A minibinder against patulin biosynthesis cluster protein F from Aspergillaceae

Target sequence: MKSSLWVSLAVSLIGLGPAAARNDYPGNYPSSSPPLGPTDWERTPVSVFAKVLNTQPDPDYNLLKELVTYDCTYISLTFDNPTLHGIMPWAGTHTHVGPQAFIDIFTRVGLYWDRGPFSIDHIFGDDGNVTAWGSFTATSRTLGKTVISPWAARARVNSANQIFEFQWMEDTFTTASSFGSDNSTKVFIANPEGGTAHA

Starting binder sequence: SVRLEDLLRDDGLFDRVLAEVRRALRAARPRERHRVSLSVRRDDGKVINYSYRQLRRKLGDPRRARGNLRRMLEEARDHFAAN

Here is the predicted structure of the unmutated complex.
Amino acid sequence: MKSSLWVSLAVSLIGLGPAAARNDYPGNYPSSSPPLGPTDWERTPVSVFAKVLNTQPDPDYNLLKELVTYDCTYISLTFDNPTLHGIMPWAGTHTHVGPQAFIDIFTRVGLYWDRGPFSIDHIFGDDGNVTAWGSFTATSRTLGKTVISPWAARARVNSANQIFEFQWMEDTFTTASSFGSDNSTKVFIANPEGGTAHA
Amino acid sequence: SVRLEDLLRDDGLFDRVLAEVRRALRAARPRERHRVSLSVRRDDGKVINYSYRQLRRKLGDPRRARGNLRRMLEEARDHFAAN
């Protein structure tokens, strides 16, 4: 039996009456992501994090200035990994900070991939730490190769509900492979009992 | 909220939703654009969200909007079916 899928349009108009206020979430949701629509918007660590995640396809500097600190650090995929950086130049701890780091990274990603669906499976946190995970589909613009990757992200949030540290992780073997030609492979010799794999 | 299955089967419902989305895109002032989105939610709480700019890019040209919305929703369905 298939799960049902539901489609919703979110819109928010300034000056809406008390009906918008009646959609406040009670307390913390212990095991699931709350819906983040206009009637549910409330500035919390989780809602700020969700808004940043949703800016990825359309980075908006003015919005990001409100959601992250001017010196927010961004850890992109990995630490010091020159090989991955050569394939995906946004990989590594980004030298820019703050809203500009998000703009640079999200813009560069859109130049390399045609973005498909981006799913948030769960999002939660406390007053200072937030995390989320899900999956996304992406198609390389250079080769037309489509891949599906899990992702996870975490952030630290200050008392003004701004993110000051952000980290993104994904299956970089899969995502980098979307840029891989069919003409060469590496041989992997991981099994201590012998055998090889080609990638 | 409407069921995706019903939306894909019922051209009248599809066209009404398309019109509502396009109206929301035209009506959004620059400072309010981040508040316009379309989402596809599964019963277990997983959600795919489409931002204002994604919707604007896909649905802004009336000659391509209907086909683009259908493709976008079918891609979301297929993504959830695979994952």
């Amino acid at each position: 039996m298939k799960s049902s899928l539901w489609v919703s349009l979110a819109v928010s108009l300034i000056g809406l009456g008390p009906a918008a206020a009646r959609n406040d979430y009670p307390g913390n949701y212990p095991s699931s992501s709350p819906p983040l629509g206009p009637t549910d918007w409330e500035r919390t660590p989780v809602s700020v994090f969700a808004k940043v995640l949703n800016t990825q396809p359309d980075p908006d500097y003015n919005l990001l200035k409100e959601l992250v600190t001017y010196d927010c650090t961004y850890i992109s995929l990995t630490f010091d990994n020159p090989t991955l950086h050569g394939i995906m130049p946004w990989a590594g701890t980004h030298t820019h900070v703050g809203p500009q780091a998000f703009i640079d990274i999200f813009t560069r990603v859109g130049l390399y991939w045609d973005r498909g669906p981006f799913s948030i499976d769960h999002i939660f946190g406390d007053d200072g730490n937030v995390t989320a995970w899900g999956s996304f589909t992406a198609t390389s613009r250079t080769l037309g190769k489509t891949v599906i990757s899990p992702w996870a992200a975490r952030a630290r949030v200050n008392s003004a509900n701004q993110i000051f540290e952000f980290q993104w992780m994904e299956d970089t073997f899969t995502t980098a492979s979307s840029f891989g030609s069919d003409n060469s492979t590496k041989v992997f010799i991981a099994n201590p009992e012998g055998g090889t794999a080609h990638a | 909220s409407v069921r995706l299955e019903d939306l894909l089967r019922d051209d009248g419902l599809f066209d009404r939703v398309l019109a509502e989305v396009r109206r929301a895109l035209r009506a959004a002032r620059p400072r309010e654009r981040h508040r316009v989105s379309l989402s596809v939610r599964r019963d277990d709480g997983k959600v795919i969200n489409y931002s204002y700019r994604q919707l604007r890019r896909k649905l802004g040209d009336p000659r391509r909007a209907r086909g683009n919305l259908r493709r976008m929703l079918e891609e979301a369905r297929d993504h959830f079916a695979a994952n």

All structures and binding effects described here were predicted by computation, and none was measured.

1. The first candidate made the substitutions R41I and K46I in the binder's two strands. R41 had shared a backbone hydrogen bond with target W6 and touched target P35, while K46 had formed a salt bridge with target D121. The starting design was predicted to be by far the better binder and remained the running best. The candidate could not be placed reliably on the target. Isoleucine cannot form a salt bridge, which may have contributed, but the two effects were not separated.

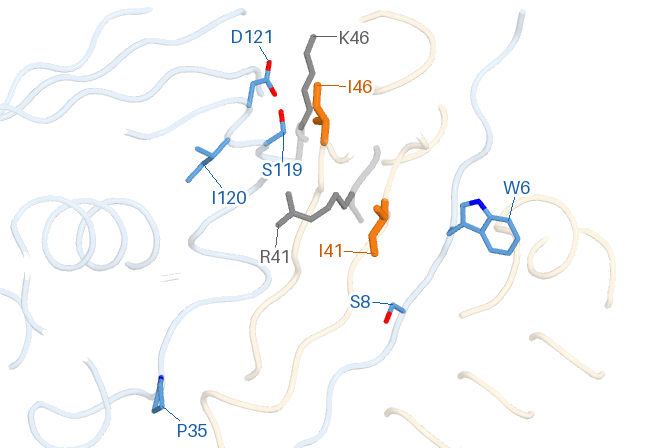
R41I and K46I, with old side chains in gray, new ones in orange, and target residues including W6, P35 and D121 in blue. Here and below, any dashes link polar atoms that lie close in one sampled model; some don't hold up in repeat predictions, and the text doesn't count them.

2. Next came V36F in the first strand, with L73A and E75Q in the last helix. V36 and L73 had only grazed target A10 and V7, respectively, and E75 had rested against target P117. These substitutions left a weaker predicted binder and were dropped. No dependable binding arrangement emerged. Crowding by phenylalanine, a cavity left by alanine or the lost charge could each have been responsible.

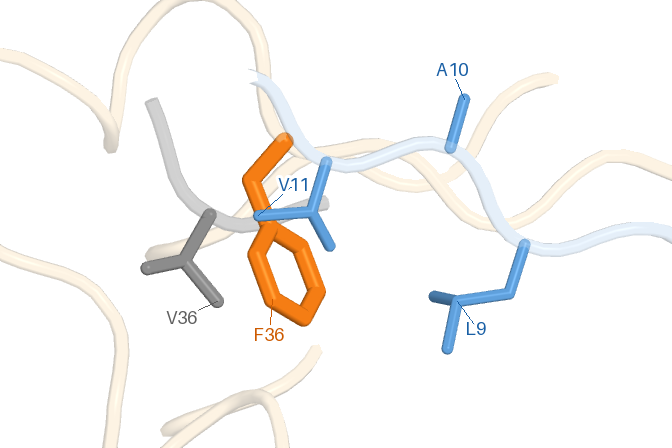
V36F beside target L9, A10 and V11.

3. R3V, E75N and H79P altered both ends of the binder. R3 had lain against target W6 and E75 against target P117. H79, in the last helix, had nestled among target P117, S135, F136 and T137, hydrogen bonding to the serine and threonine. Upon these substitutions, the modelled complex formed far less readily, and none was kept. Its geometry was uncertain. Proline was a plausible cause, since it lacks histidine's polar ring and disrupts helices, but it was not tested alone.

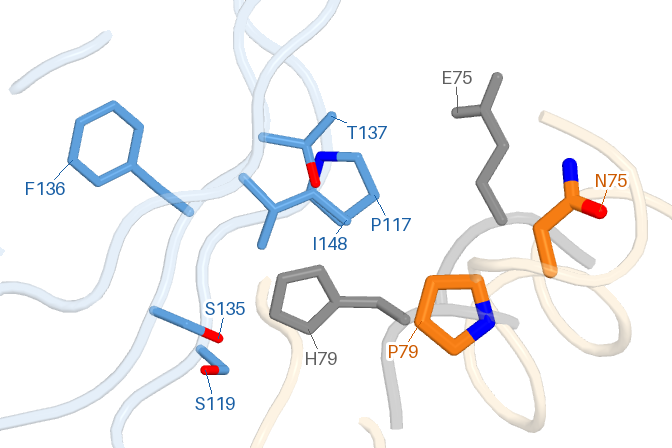
H79P and E75N near target P117, S135, F136 and T137.

4. This candidate combined R35G, just before the first strand, R53P in the fourth helix and N83Q at the C-terminus. R35 had touched target S12, R53 had touched target D58, and N83 had brushed target S135 and I148. The predicted verdict was a gain, making this the running best. G35 now shared a backbone hydrogen bond with target S12, P53 stayed against target D58, and Q83 hydrogen bonded to target S135. Glycine's flexibility may have extended the strand pairing, and glutamine's extra length may have brought its amide within reach.

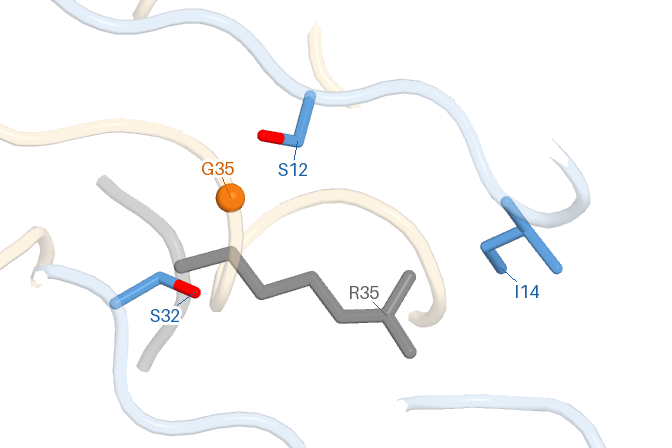
R35G with target S12, I14 and S32.

5. V2W and L4V lay near the binder's N-terminus. V2 had paired through its backbone with target V7, while L4 had paired with target L5 and leaned on both L5 and V7. The computed outcome was a gain in binding, and both substitutions were carried forward. The backbone bonds survived, W2 covered target V7 and L9, and V4 kept only target L5. Binder E20 also came against target L9. The broad indole ring probably buried more of this hydrophobic stretch, although V4 may have helped too.

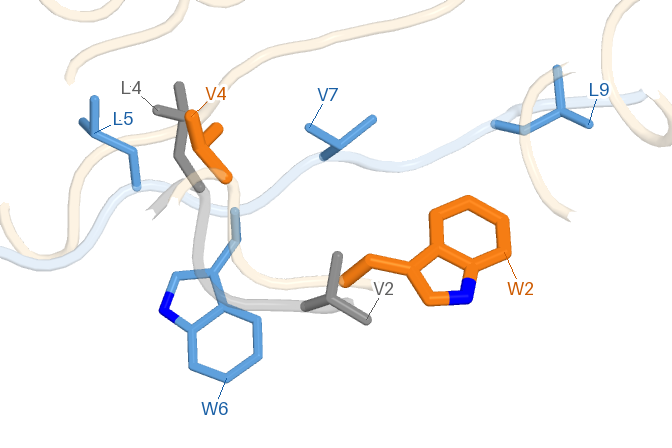
V2W and L4V along target L5, W6, V7 and L9.

6. L38M, R41P and D43E changed the first strand and the following loop. L38 had contacted target V7 and L9, R41 had paired with the backbone of target W6, and D43 had hydrogen bonded to target S4 and W6. The running best was predicted to outperform this candidate by a wide margin and was retained. The candidate had no trustworthy placement. Proline lacks a backbone amide hydrogen and fits strands poorly, so broken pairing was a reasonable suspicion.

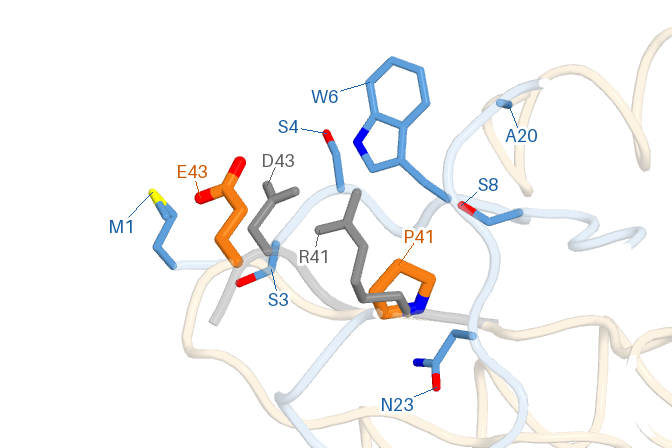
R41P and D43E near target S3, S4, W6 and S8.

7. V21I in the second helix accompanied N49I in the second strand. V21 had touched target L9, whereas N49 had only skimmed target N54 and F118. The pair left a stronger predicted binder, which became the running best. I21 held on to target L9, and I49 settled against target Y25. Binder H79 also gained a hydrogen bond to target S119 and contact with target I148. Extra nonpolar surface beside a leucine and an aromatic ring likely helped, though neither substitution could be credited alone.

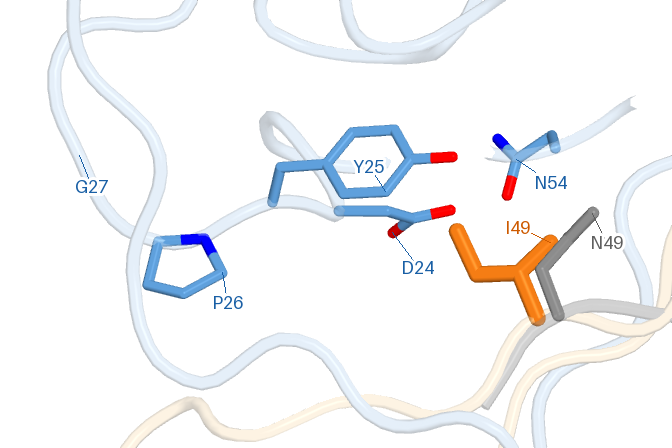
N49I with target D24, Y25, P26 and N54.

8. Q54E and F80Y fell in the last two helices. Q54 had rested on target P57, and F80 on target L5 and S119. Upon these substitutions, the complex was predicted to form far less readily, so both were discarded. E54 scarcely reached target P57, and Y80 kept target L5 but lost S119. The added hydroxyl may have fitted poorly, and the new negative charge may have been repelled by target D58.

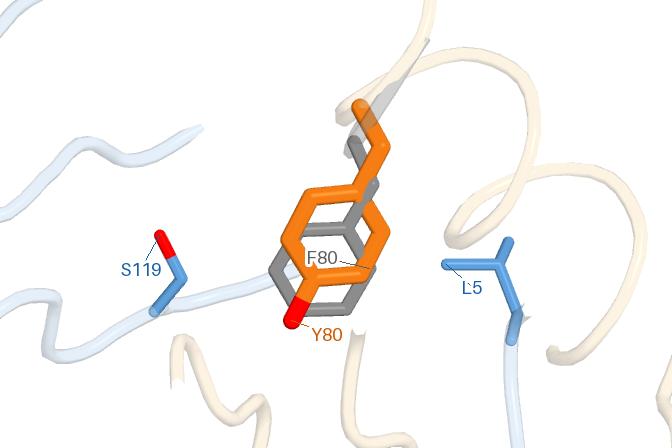
F80Y with target L5 and S119.

9. D43Q changed the loop between the strands, and V47R the second strand. D43 had held target S4 and W6 through hydrogen bonds, and V47 had paired with the backbone of target I120. The computed verdict was a loss, leaving the running best unchanged. Q43 retained only the backbone bond to target S4. R47 kept its pairing and reached target P26, while binder E32 lost target L13. The short aspartate's polar contacts may have been worth more than anything arginine added.

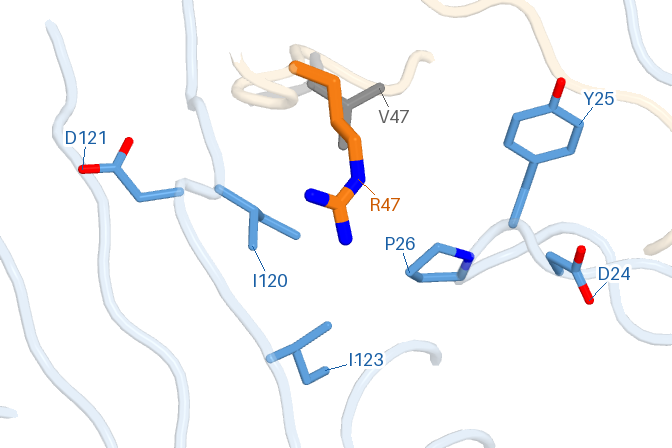
V47R near target P26, I120 and D121.

10. This candidate carried R29A, V36A and R57E. R29, in a loop, had made no lasting target contact, V36 had grazed target A10, and R57 in the fourth helix had formed a salt bridge with target D58. The predicted outcome was a loss of binding, and the set was dropped. A29 and E57 had no steady partner, and A36 only brushed target L9, A10 and V11. Binder E32 lost target L13, while binder R33 gained salt bridges to target D58 and D60. These apparently did not make up for the changes, among which the charge reversal beside an acidic patch was the clearest suspect.

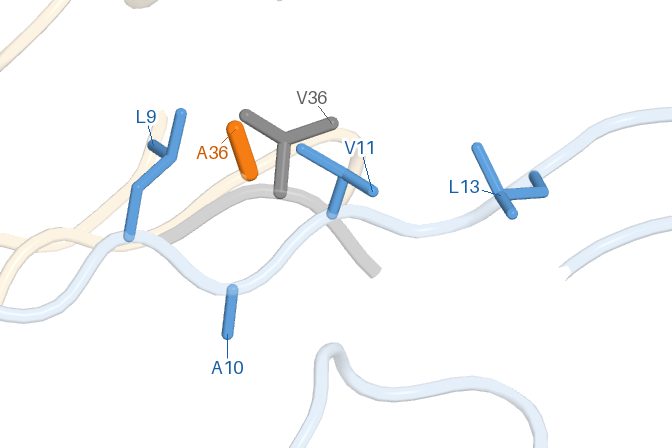
V36A beside target L9, A10, V11 and L13.

11. V4L restored the original leucine, alongside H79Y. V4 had paired with and touched target L5. H79 had hydrogen bonded to target S119, S135 and T137 in a site lined by target P117, F136 and I148. The running best was expected to remain much the better binder, so it stood. No reliable complex was obtained. Tyrosine may have been too long for the histidine site, and the reversion may also have undone part of an earlier gain.

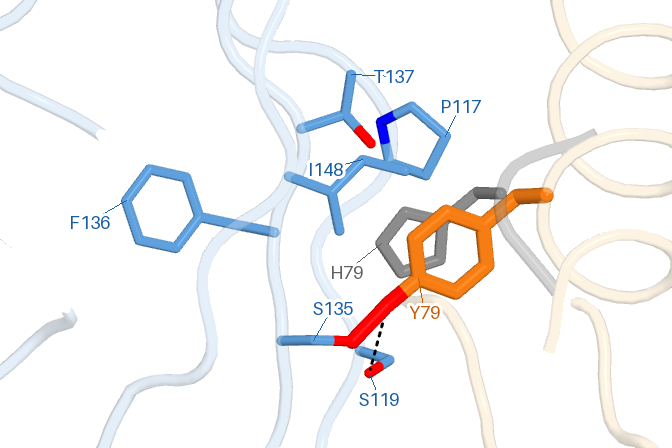
H79Y among target P117, S119, S135 and T137.

12. D43L and H79T replaced the binder's hydrogen-bonding partners for target S4 and W6 and for target S119, S135 and T137, respectively. They left the binder far weaker in the prediction and were rejected. Its position on the target was unresolved. Leucine's side chain cannot hydrogen bond, and threonine was probably too short to span the hydroxyls that histidine had linked.

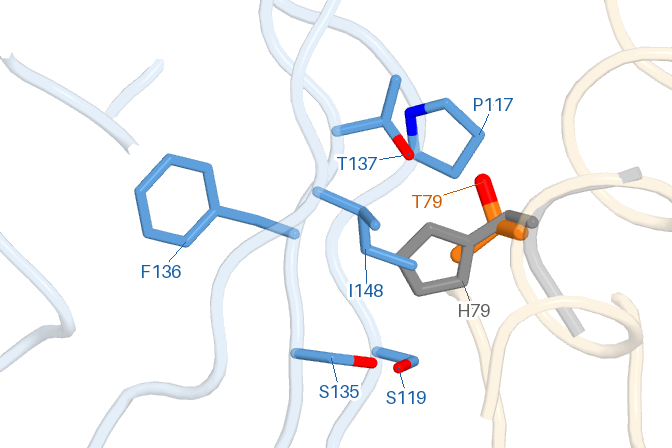
H79T laid onto the earlier design's pose, with target S119, S135, T137 and I148.

13. R3Y, E32A and H79W were tried together. R3 had touched target W6, E32 in the third helix had contacted target L13 and I14 and bonded to the latter's backbone, and H79 had occupied its site around target S135. Upon these substitutions, the modelled complex formed much less readily, and none was adopted. New contacts could not be assigned with confidence. As with proline, tyrosine and threonine, the result suggested that the site needed histidine's size and ring nitrogens, although each replacement had come with other substitutions.

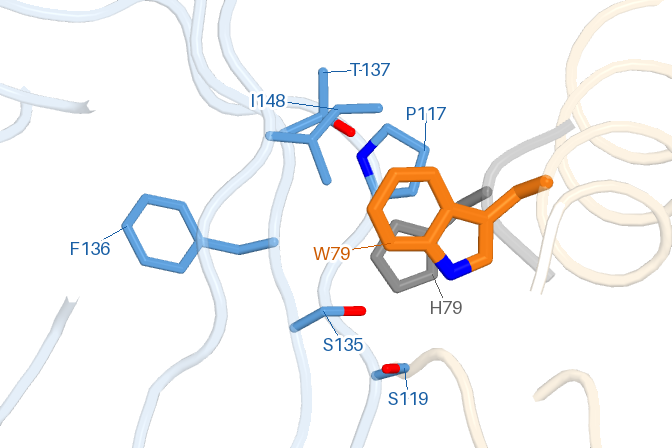
H79W among target P117, S119, S135 and T137.

14. R29V came with E32D. R29 had lacked a steady target partner, while E32 had lain against target L13 and I14 and bonded to the I14 backbone. The predicted verdict was neutral, and the running best was kept. V29 remained unengaged, and the shorter D32 touched only target L13, while binder R31 moved against target I14. Either that contact compensated or the glutamate's hydrogen bond had contributed little.

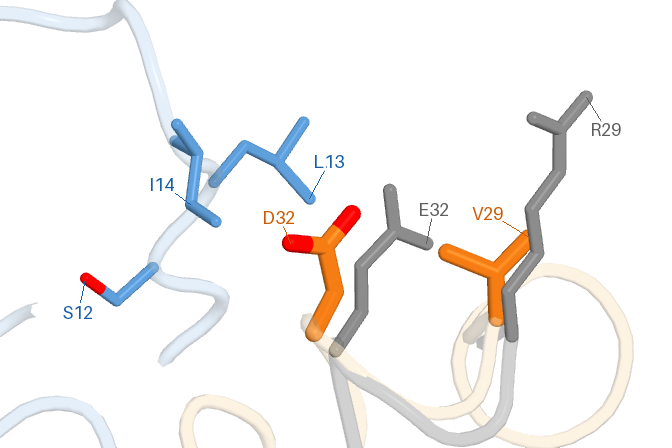
E32D and R29V with target S12, L13 and I14.

15. W2I was paired with S37L in the first strand. W2 had covered target V7 and L9, and the backbones of W2 and S37 had bonded to target V7 and A10, respectively. The computed outcome was a large loss of binding, so neither was kept. Both backbone bonds persisted, but I2 lacked the ring's side-chain contacts. Binder S1 gained target W6, and binder E32 lost target L13. Reduced hydrophobic cover was a likely cause, though a cost from L37 could not be excluded.

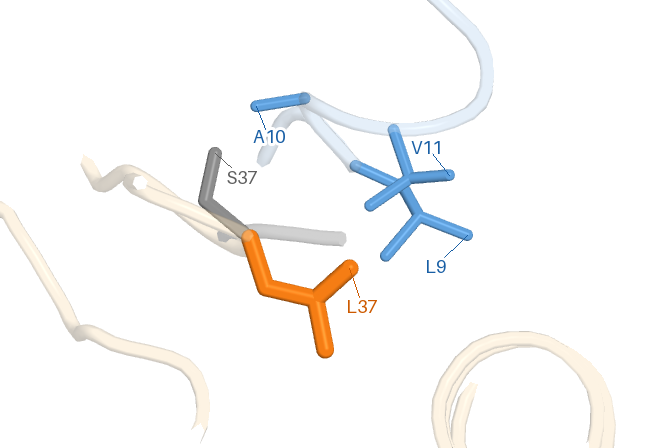
S37L beside target L9, A10 and V11.

16. R31W and P53K altered the third and fourth helices. R31 had made glancing contact with target I14, and P53 had sat against target D58. The running best was predicted to bind far better than this candidate and stayed in place. W31 found no steady partner, and K53 still touched target D58. These small contact changes did not explain the size of the loss.

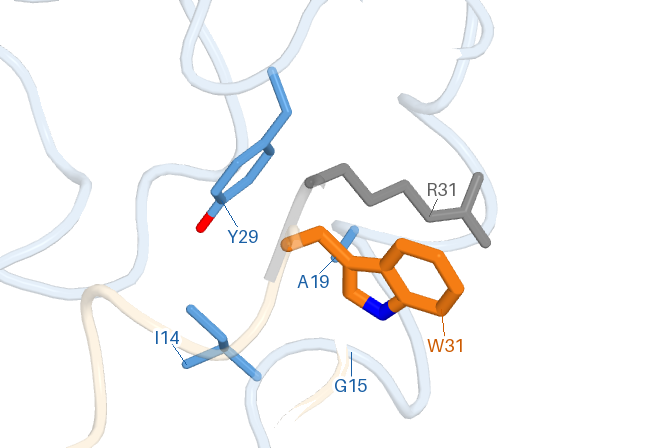
R31W with target I14, G15, A19 and Y29.

17. A24Y in the second helix and S51Y in a loop enlarged two small residues. A24 had just reached target L9 and V11, and S51 had skimmed target N54 and D58. The tyrosines left a much weaker predicted binder and were discarded. Y24 pressed against target L9 and V11, Y51 met target N54, and binder D43 gained target S3. However, binder E20 lost target L9, and binder I48 lost target F118. The rings may have made their contacts by displacing a better-fitting arrangement.

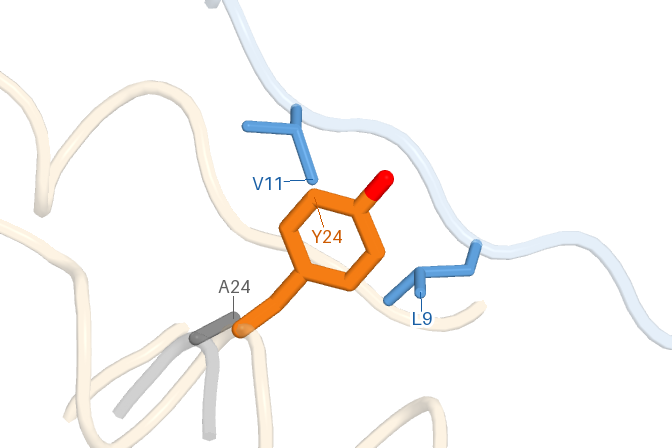
A24Y with target L9 and V11.

18. W2V restored the original valine, alongside R41H. W2 had lain over target V7 and L9. R41, besides pairing with target W6, had by now engaged target D24 through a salt bridge and a hydrogen bond to its backbone. Upon these substitutions, the complex was predicted to form far less readily, and the running best stood. V2 kept only its backbone bond to target V7, and binder S1 gained target W6. H41 stayed paired with target W6, leaned on it and bonded to target S8, but lost target D24. The new contacts probably could not replace the indole's cover and arginine's long, charged reach.

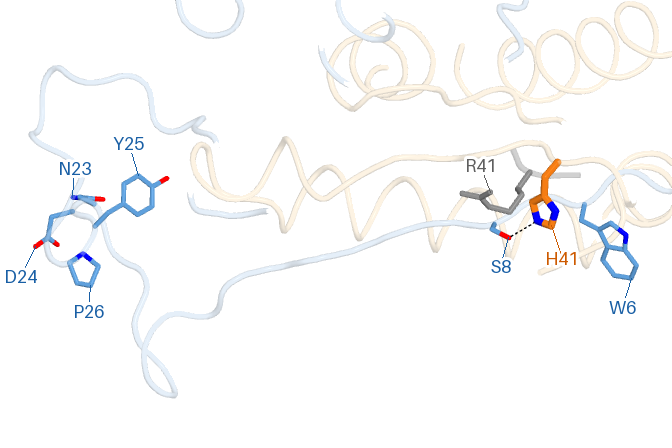
R41H near target W6, S8 and D24.

The best design overall was candidate 7, which carried V2W, L4V, V21I, R35G, N49I, R53P and N83Q and was predicted to bind far better than the starting design.

Final binder sequence: SWRVEDLLRDDGLFDRVLAEIRRALRAARPRERHGVSLSVRRDDGKVIIYSYPQLRRKLGDPRRARGNLRRMLEEARDHFAAQ

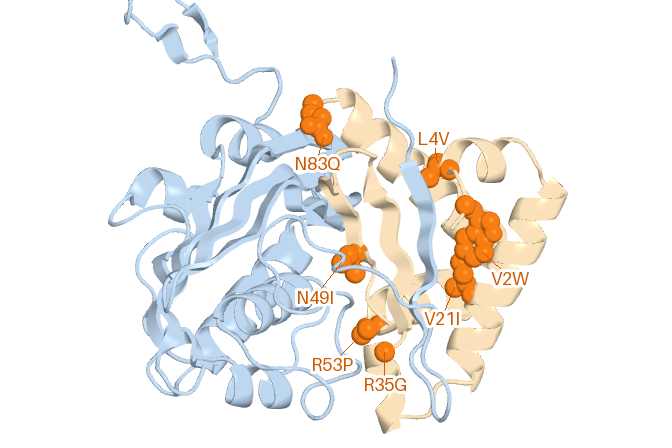
The whole final complex, with the target in pale blue, the binder in pale orange and side chains that differ from the start as orange spheres.

The predictions favored a binder that paired its backbone with the target's S4 to S12 stretch, through binder positions 2, 4, 35, 37, 39, 41 and 43, and with target I120 through position 47. They favored hydrophobic cover for target L5, V7 and L9, supplied by a large aromatic at binder position 2, aliphatic side chains at 4, 7, 21 and 38, and phenylalanine at 80. Glycine at 35, proline at 53 and isoleucine at 49, facing target Y25, each belonged to a predicted gain.

The preferred polar residues on the binder were histidine at 79 for target S119, S135 and T137, aspartate at 43 for target S4 and W6, and positive charges at 41, 46 and 57 opposite target D24, D121 and D58. Binder positions 29 and 32 tolerated valine and aspartate. The predictions argued against replacing binder H79 or D43, shrinking W2, putting proline in the pairing strand, removing those positive charges, or adding aromatic bulk at 24, 31, 36 and 51. Every candidate combined substitutions, so each single-position preference remained an inference.